# Reading an antibody interface on an AbrB-family protein

A phenylalanine sits in a long loop of the target, an AbrB/MazE/SpoVT family DNA-binding domain-containing protein from Priestia. The binder, an antibody Fv, meets this loop with both chains.

Target sequence: MKSTGIECVIREGGRVVIPSKLRSILAIRNKDILEIKKEHETIFLTKHDFVSVSIQEGYWYNPVDSKGRIVIPEDIRIQLNINNRDVLLVYMEDEFLVLKKQVE

Starting design: VH: EVQLVQSGAEVKKPGESLKISCKGSGYTSHLYFVGWVRQMPGKGLEWMGIIFIETENKRYSPSFQGQVTISADKSITTAYLQWSSLKASDTAMYYCARIDLNPRRFFEYWGQGTLVTVSS VL: DIVMTQTPLSSPVTLGQPASISCRSSQSLLTKYGTNELSWLQQRPGQPPRLLIYKASKRFSGVPDRFSGSGAGTDFTLKISRVEAEDVGVYYCMQEAYNPVTFGGGTKVEIK

Predicted structure:
């Protein structure tokens, strides 16, 4: 898992902007669907490629908007106590964008 | 109760255009897929393609790419299957199927089918 | 495209007796999520298909427990422990692991 040195801020409605550099690396475009999963204190995002129509238990699916934003699901925000203006540290692992709430 | 209501049976001539519909009811979310399935008379099932209603992102089975158009109008929760020029070989029953993107439960419904008959 | 091979093509069964339907895929259906993306559909005469089993072994809501699915990888089985008159119809396996979605050729279950 590589640190990007990038931070994201949770905005109104649970929105975060995925920086354009990371979107380019991960080939994430407007209207793409991301798969979102929480494991312990960590949020994993990856592009859903429409290869499978199957839905996986424990995953959320949200589209990327025209401003490169994705909504972090309310269930996850509640579980991790993530509030408006909280900071998330951004990491990368293979095809995953990985977010961790900044401690302290 | 979730229901998928497809448009009525069609009798057409080769070369005519056609647009059939699959309207969902009983749900307010646009986070679902609609797939289209062809069943030729006396034959099995064939997957034609899929659309994600919220974004209208779509993907076709290779054998149907360029043969049909899949579209949606999320404001009325309706998916469409459309031919610009029908062939006699398009005679079949067409089903829509809905798959919701709900992490708390898996959910799949099928429409009643639309019989399309194409004859000269 | 993944080829799905069903056997038998026809399964005449005495009422109350078990039926077993086999489905083999040309590639493993085990995904990176650790799930086997294989579903079983039932199509009664004159009706649309309906989902019975998903992810190889999970019964869909409202499906009687006499239906069970098993298998992994490339080999899957649908079992009906005691066939009832309402179980007459054609059964299809369907893989959802790879695009395009593909179906088995179908197995007709009928009472003899």
């Amino acid at each position: 898992m590589k640190s990007t040195g990038i931070e994201c801020v949770i905005r109104e409605g649970g929105r975060v902007v995925i920086p354009s550099k990371l979107r380019s690396i991960l080939a994430i475009r407007n209207k793409d669907i991301l798969e979102i999963k929480k494991e312990h204190e960590t949020i994993f995002l990856t592009k859903h490629d429409f290869v499978s129509v199957s839905i996986q238990e424990g995953y959320w699916y949200n589209p990327v908007d025209s401003k490169g934003r994705i909504v972090i699901p309310e269930d996850i925000r509640i579980q991790l106590n993530i509030n408006n203006r909280d900071v998330l540290l951004v990491y990368m692992e293979d095809e995953f964008l990985v977010l961790k709430k900044q401690v302290e | 109760e979730v229901q998928l209501v497809q448009s009525g049976a069609e009798v057409k001539k080769p070369g005519e255009s056609l647009k059939i519909s699959c309207k969902g009811s009983g749900y307010t979310s646009h986070l679902y897929f609609v797939g289209w399935v062809r069943q030729m008379p006396g034959k099995g099932l064939e997957w034609m393609g899929i659309i994600f209603i919220e974004t209208e992102n779509k993907r076709y089975s290779p054998s149907f790419q360029g043969q049909v158009t899949i579209s949606a109008d999320k404001s009325i929760t309706t998916a469409y299957l459309q031919w610009s020029s029908l062939k006699a070989s398009d005679t079949a029953m067409y089903y829509c199927a809905r798959i919701d993107l709900n992490p708390r439960r898996f959910f799949e419904y099928w429409g009643q089918g639309t019989l399309v008959t194409v004859s000269s | 495209d993944i080829v799905m091979t069903q056997t038998p093509l026809s399964s005449p069964v005495t009422l109350g007796q078990p039926a077993s339907i086999s489905c083999r895929s040309s590639q493993s259906l085990l995904t990176k999520y650790g799930t086997n993306e294989l579903s079983w559909l039932q199509q009664r005469p004159g009706q649309p298909p309906r989902l019975l089993i998903y992810k190889a072994s999970k019964r869909f809501s409202g499906v009687p427990d006499r239906f069970s699915g098993s298998g992994a990888g490339t080999d899957f089985t649908l079992k009906i422990s005691r066939v009832e008159a309402e179980d007459v119809g054609v059964y299809y396996c369907m893989q959802e692991a790879y695009n395009p979605v593909t179906f088995g050729g179908g197995t007709k279950v009928e009472i003899k």

All structures and shifts in binding described here are computed, and none has been checked by measurement. Binder residues carry H: for the heavy chain or L: for the light chain, while target residues have no prefix. Numbering is sequential along each chain. Each step is made on, and compared with, the reference, meaning the best design so far.

## The light chain along the target loop

Q: Does the variant with L:E37->L and L:E96->W bind less or more avidly than the reference?

A: Far less avidly, by prediction. In the starting design, L:E37 hydrogen-bonds to S54 and Q56, while L:E96 lies against V53 and bonds to S52 through its backbone. The variant cannot be placed reliably, so lost polar bonds and tryptophan's bulk are only possible causes.

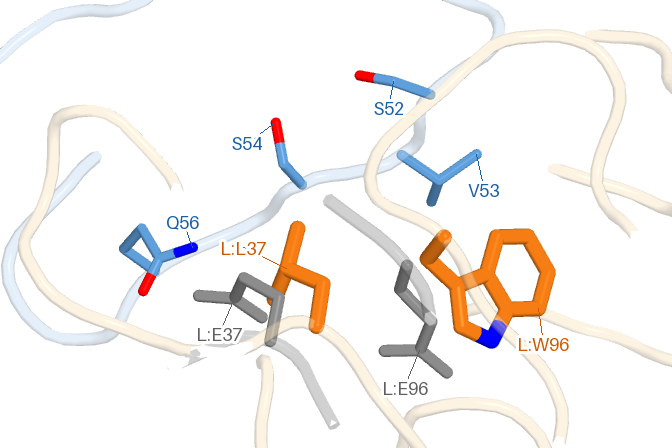
L:E96->W and L:E37->L are shown with old side chains in gray, new ones in orange, and target S52, V53, S54 and Q56 in blue. Throughout, dashed lines are the polar contacts of just the one model drawn; the text goes by what most predictions agree on, which may be fewer bonds.

Q: Do L:E96->L and L:N99->L bring about stronger binding?

A: Yes, stronger binding is predicted, and both changes are kept. L:L96 preserves the contacts with S52 and V53. L:N99 rested against V51, whereas L:L99 makes a main-chain hydrogen bond with it and touches V53. Leucines plausibly suit this nonpolar valine better than polar side chains do. Elsewhere, H:P103 gains a backbone bond to G58.

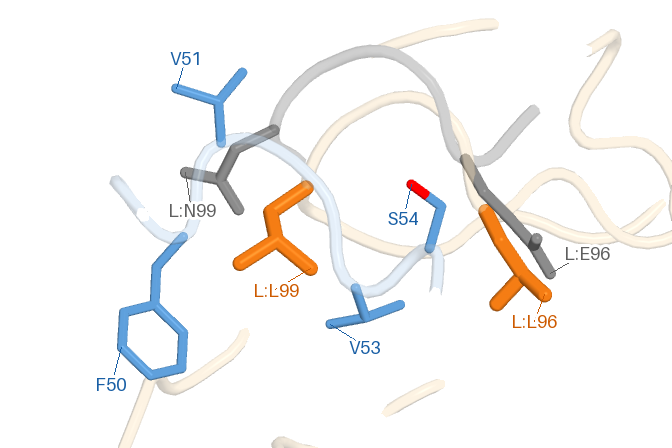
L:E96->L and L:N99->L appear with target F50, V51, V53 and S54.

Q: Is binding diminished by H:L31->R, H:L101->Q and L:L96->A?

A: Yes, predicted binding is diminished, and the reference stands. H:R31 turns a glancing contact into a hydrogen bond with N62. H:Q101 bonds to the Y61 backbone but gives up I55, and L:A96 adds a backbone bond to S54 but leaves V53. The new bonds apparently do not repay the lost nonpolar contact.

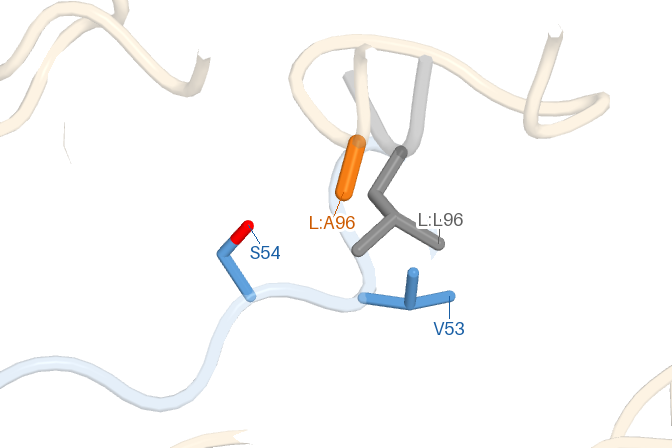
L:L96->A is drawn beside target V53 and S54.

Q: Any binding penalty from H:D100->P, L:E37->R and L:Y98->T?

A: Yes, a large predicted penalty, with no dependable model of the complex. In the reference, H:D100 grazes I55, L:E37 bonds to Q56 and L:Y98 leans on V51. Charge reversal at L:37 or a proline constraining CDR-H3 could be responsible, but the effects cannot be separated.

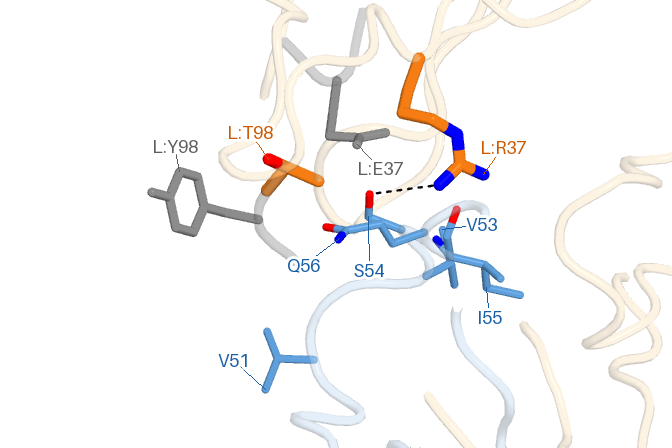
L:E37->R and L:Y98->T appear with target V51, V53, S54, I55 and Q56.

## CDR-L1 and the surrounding contacts

Q: Would the variant with H:R104->K and L:Y33->N bind less well than the reference?

A: Yes, it is expected to bind far less well, and its position on the target is uncertain. H:R104 forms a salt bridge with D75, while L:Y33 hydrogen-bonds to E35 and nestles against E35, Q56 and Y59. Lysine retains the charge, so the missing ring is the likelier, though unproven, cause.

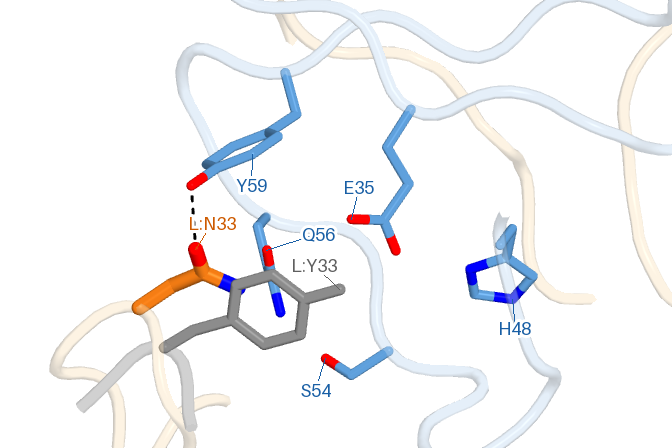
L:Y33->N is shown among target E35, H48, S54, Q56 and Y59.

Q: Does binding rise after H:T55->D and L:Y33->Q?

A: No, predicted binding falls steeply, and no trustworthy arrangement emerges. H:T55 ordinarily touches K31 and P63, and aspartate trades its methyl group and hydroxyl for a charged carboxylate. Glutamine at L:33, like asparagine, can hydrogen-bond but probably cannot replace the broad face of tyrosine.

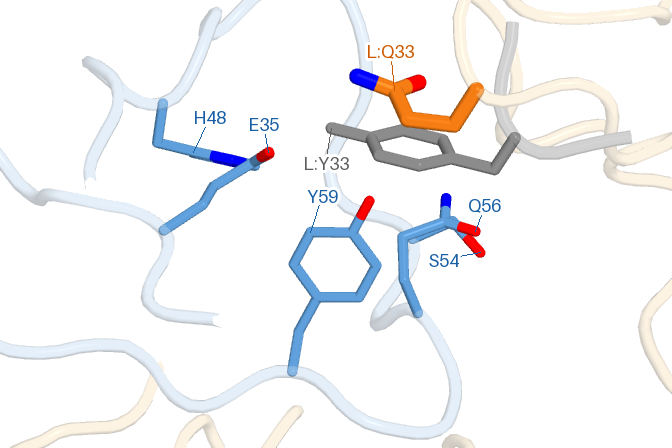
L:Y33->Q is shown among target E35, H48, S54, Q56 and Y59.

Q: With H:F33->L and L:E37->I, does the antibody bind less or more avidly?

A: Far less avidly in the prediction, which leaves the new contacts unresolved. The changes remove an aromatic partner for F50 and the carboxylate that bonds to Q56. Either loss could matter.

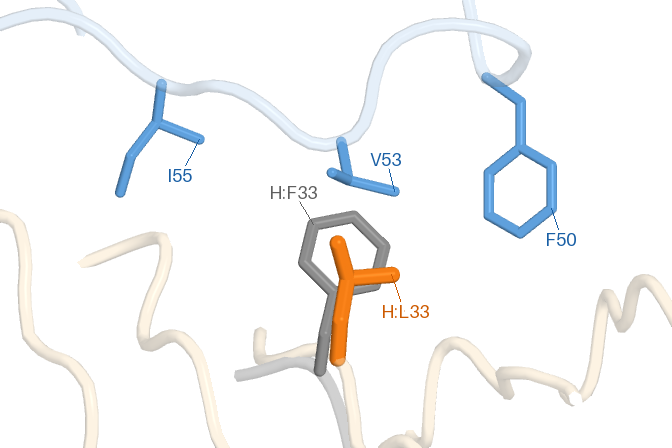
H:F33->L appears with target F50, V53 and I55.

Q: Do L:E37->I and L:L99->N strengthen binding?

A: No, computed binding weakens greatly. L:I37 still touches S54 but cannot bond to Q56. L:N99 keeps the main-chain bond with V51 and adds a bond to the F50 backbone, yet loses V53. This suggests that each side chain is mismatched: nonpolar at a polar site, and polar at a nonpolar one.

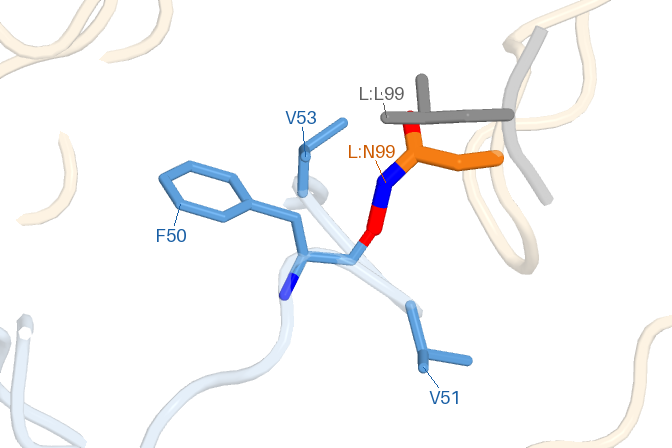
L:L99->N is drawn with target F50, V51 and V53.

## CDR-H3 and the edge of the site

Q: Is binding diminished in the variant with H:L101->Y and H:P103->Y?

A: Yes, modelled binding is diminished, so neither change is kept. H:Y101 holds on to I55 but loses Y61. H:Y103 lies against G58 and W60 without proline's backbone bond to G58. The larger rings may disturb a loop shape that proline helps to set.

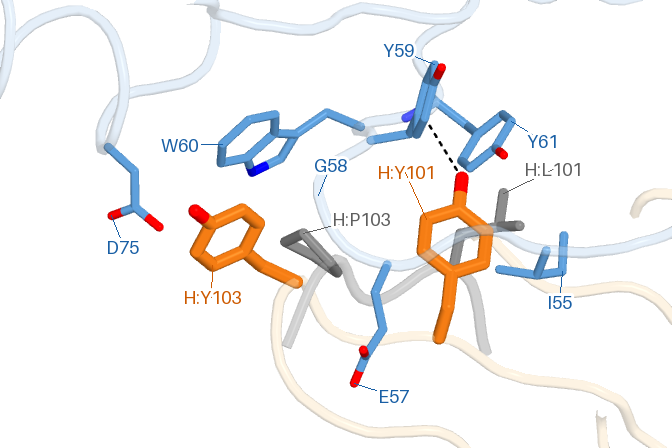
H:P103->Y and H:L101->Y appear with target residues including I55, G58, W60 and Y61.

Q: Any binding penalty from H:R104->Y and H:F106->Y?

A: None; the prediction is a bonus, and this variant becomes the reference. H:Y104 replaces the salt bridge to the helix residue D75 with a hydrogen bond and close packing. Neither residue at H:106 makes a lasting target contact here, so H:104 is the more visible explanation, although it is not tested alone.

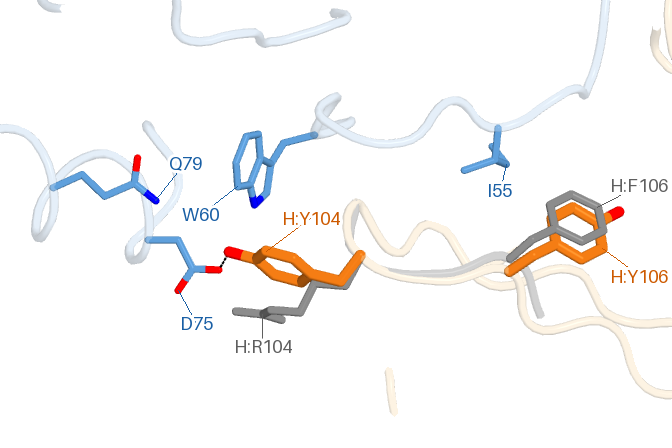
H:R104->Y and H:F106->Y are shown with target I55, W60, D75 and Q79.

Q: Would the variant with H:H30->D and H:R105->K bind less well?

A: No, it is expected to bind about as well, and the reference is unchanged. Neither position engages the target consistently before or after, which probably explains the indifference.

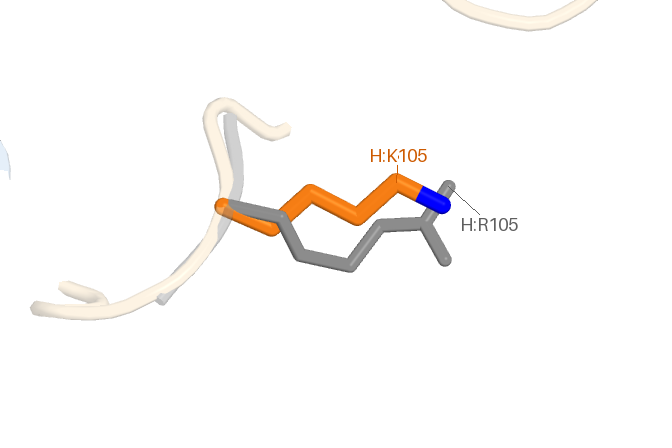
H:R105->K is shown with no target residue near enough to draw.

## Both chains around the central loop

Q: Does binding rise after H:E54->A, L:E37->D and L:Y98->Q?

A: Yes, predicted binding rises, and all three changes carry forward. L:D37 hydrogen-bonds to S54 where glutamate reached Q56. H:A54 gives up a faint contact with P63, and L:Q98 only brushes V51 and S52 where tyrosine rested on V51. Meanwhile H:F33 gains V53, H:Y106 gains I55, and L:K32 forms a salt bridge with E35. Smaller side chains may let the partners settle closer together.

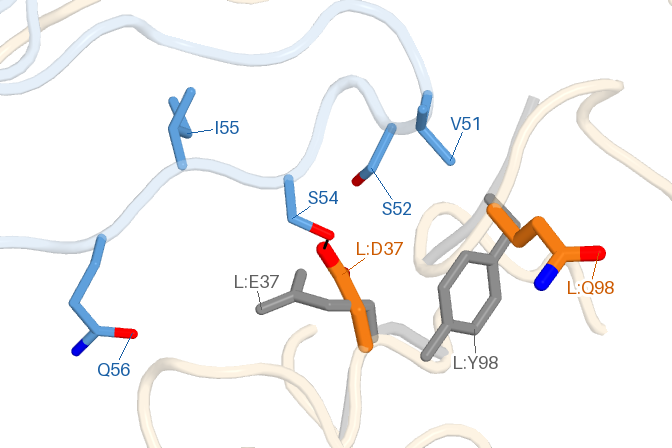
L:E37->D and L:Y98->Q appear with target V51, S52, S54, I55 and Q56.

Q: Does the variant with H:I50->M, H:P103->V and L:L99->M bind less or more avidly?

A: Far less avidly, as computed. H:M50 still meets V53, but H:V103 loses both the G58 bond and the W60 contact. L:M99 retains V51 while letting go of S52 and V53, and H:Y104 loses its bond to D75. The fit seems to loosen at both CDR3 loops.

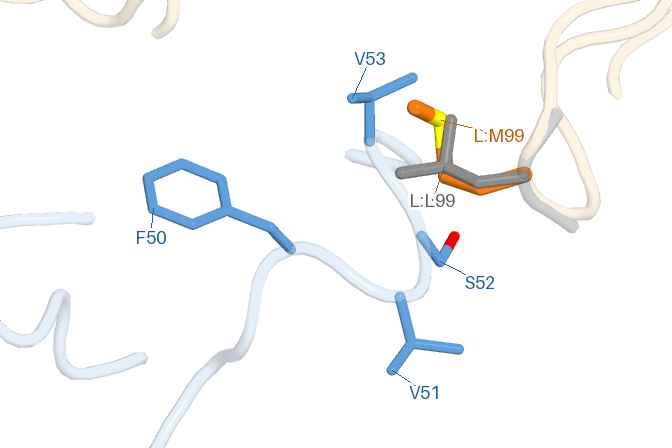
L:L99->M is drawn with target F50, V51, S52 and V53.

Q: Do H:T55->E, L:D37->T and L:A97->L bring about stronger binding?

A: No, predicted binding weakens sharply, and the complex cannot be modelled with confidence. Threonine removes the acid that bonds to S54. Leucine may crowd a spot where alanine just reaches S52 and S54, and glutamate may fit poorly by P63 despite the nearby positive charge of K31.

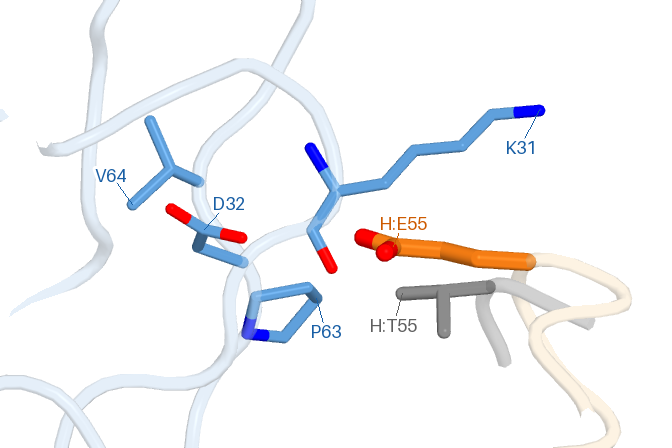
H:T55->E, laid onto the earlier design's pose, appears with target K31, D32, P63 and V64.

## CDR-H2 and the target phenylalanine

Q: Is binding diminished by H:I53->F and H:N57->L?

A: No; it is enhanced in the prediction, and both changes join the reference. H:L57 exchanges a hydrogen bond to the K31 backbone for packing against that residue and stays against F50. H:I50 now reaches F50 too, although H:L101 loses I55. A more nonpolar setting for the ring may help. H:53 has no persistent target contact in either form, but an indirect effect is possible.

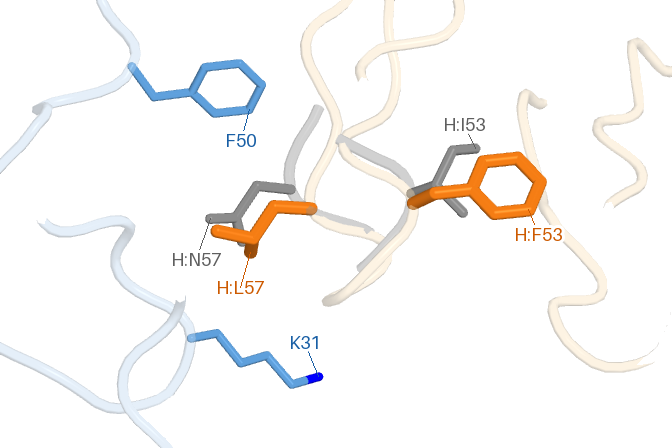
H:N57->L and H:I53->F are shown with target K31 and F50.

Q: Any binding penalty from H:K58->V and H:R59->L?

A: Yes, a predicted penalty, so both are dropped. H:V58 loses a marginal contact with F50. H:L59 still touches F50 but lacks arginine's hydrogen bond to its backbone, while H:I50 slips off F50, H:F33 off I33 and H:L57 off K31. Arginine may help position this whole cluster.

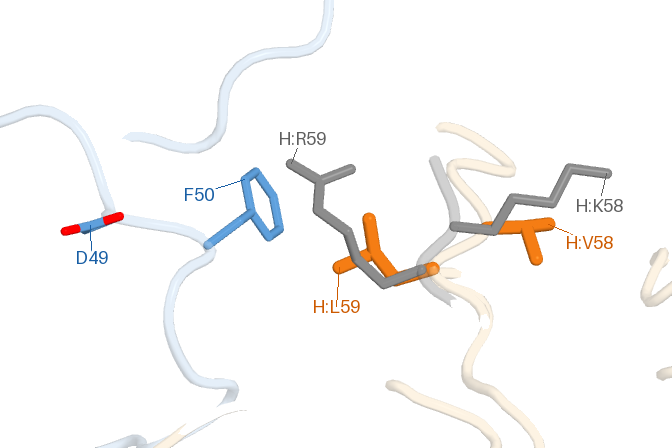
H:R59->L and H:K58->V appear with target D49 and F50.

## The whole interface

The best design combines H:I53->F, H:E54->A, H:N57->L, H:R104->Y, H:F106->Y, L:E37->D, L:E96->L, L:Y98->Q and L:N99->L. It is predicted to bind far better than the start, with a confidently modelled interface.

Final design: VH: EVQLVQSGAEVKKPGESLKISCKGSGYTSHLYFVGWVRQMPGKGLEWMGIIFFATELKRYSPSFQGQVTISADKSITTAYLQWSSLKASDTAMYYCARIDLNPYRYFEYWGQGTLVTVSS VL: DIVMTQTPLSSPVTLGQPASISCRSSQSLLTKYGTNDLSWLQQRPGQPPRLLIYKASKRFSGVPDRFSGSGAGTDFTLKISRVEAEDVGVYYCMQLAQLPVTFGGGTKVEIK

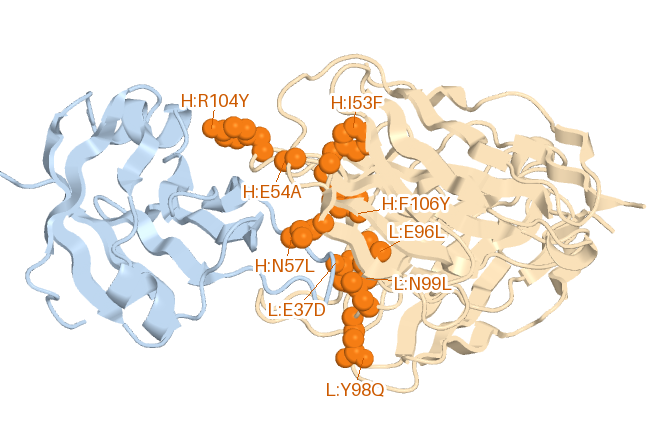
The final complex shows the target in pale blue, the binder in pale orange, and side chains that differ from the start as orange spheres.

The predictions favor nonpolar cover for the target loop's nonpolar residues: H:F33, H:I50, H:F52 and H:L57 around F50, leucines at L:96 and L:99 against V53, and H:I99 and H:Y106 against I55. In CDR-H3, they also favor leucine at H:101 for Y61, proline at H:103 for G58 and W60, and tyrosine at H:104 for D75.

The favored polar anchors are an acid at L:37, with aspartate facing S54 in the best design, tyrosine at L:33 for E35, and arginine at H:59 for the F50 backbone.

Because the changes come in groups, these preferences are inferences. The predictions argue against removing the L:37 acid, the L:33 ring or the H:103 proline, placing an acid at H:55, or surrendering contact with V53 for extra hydrogen bonds.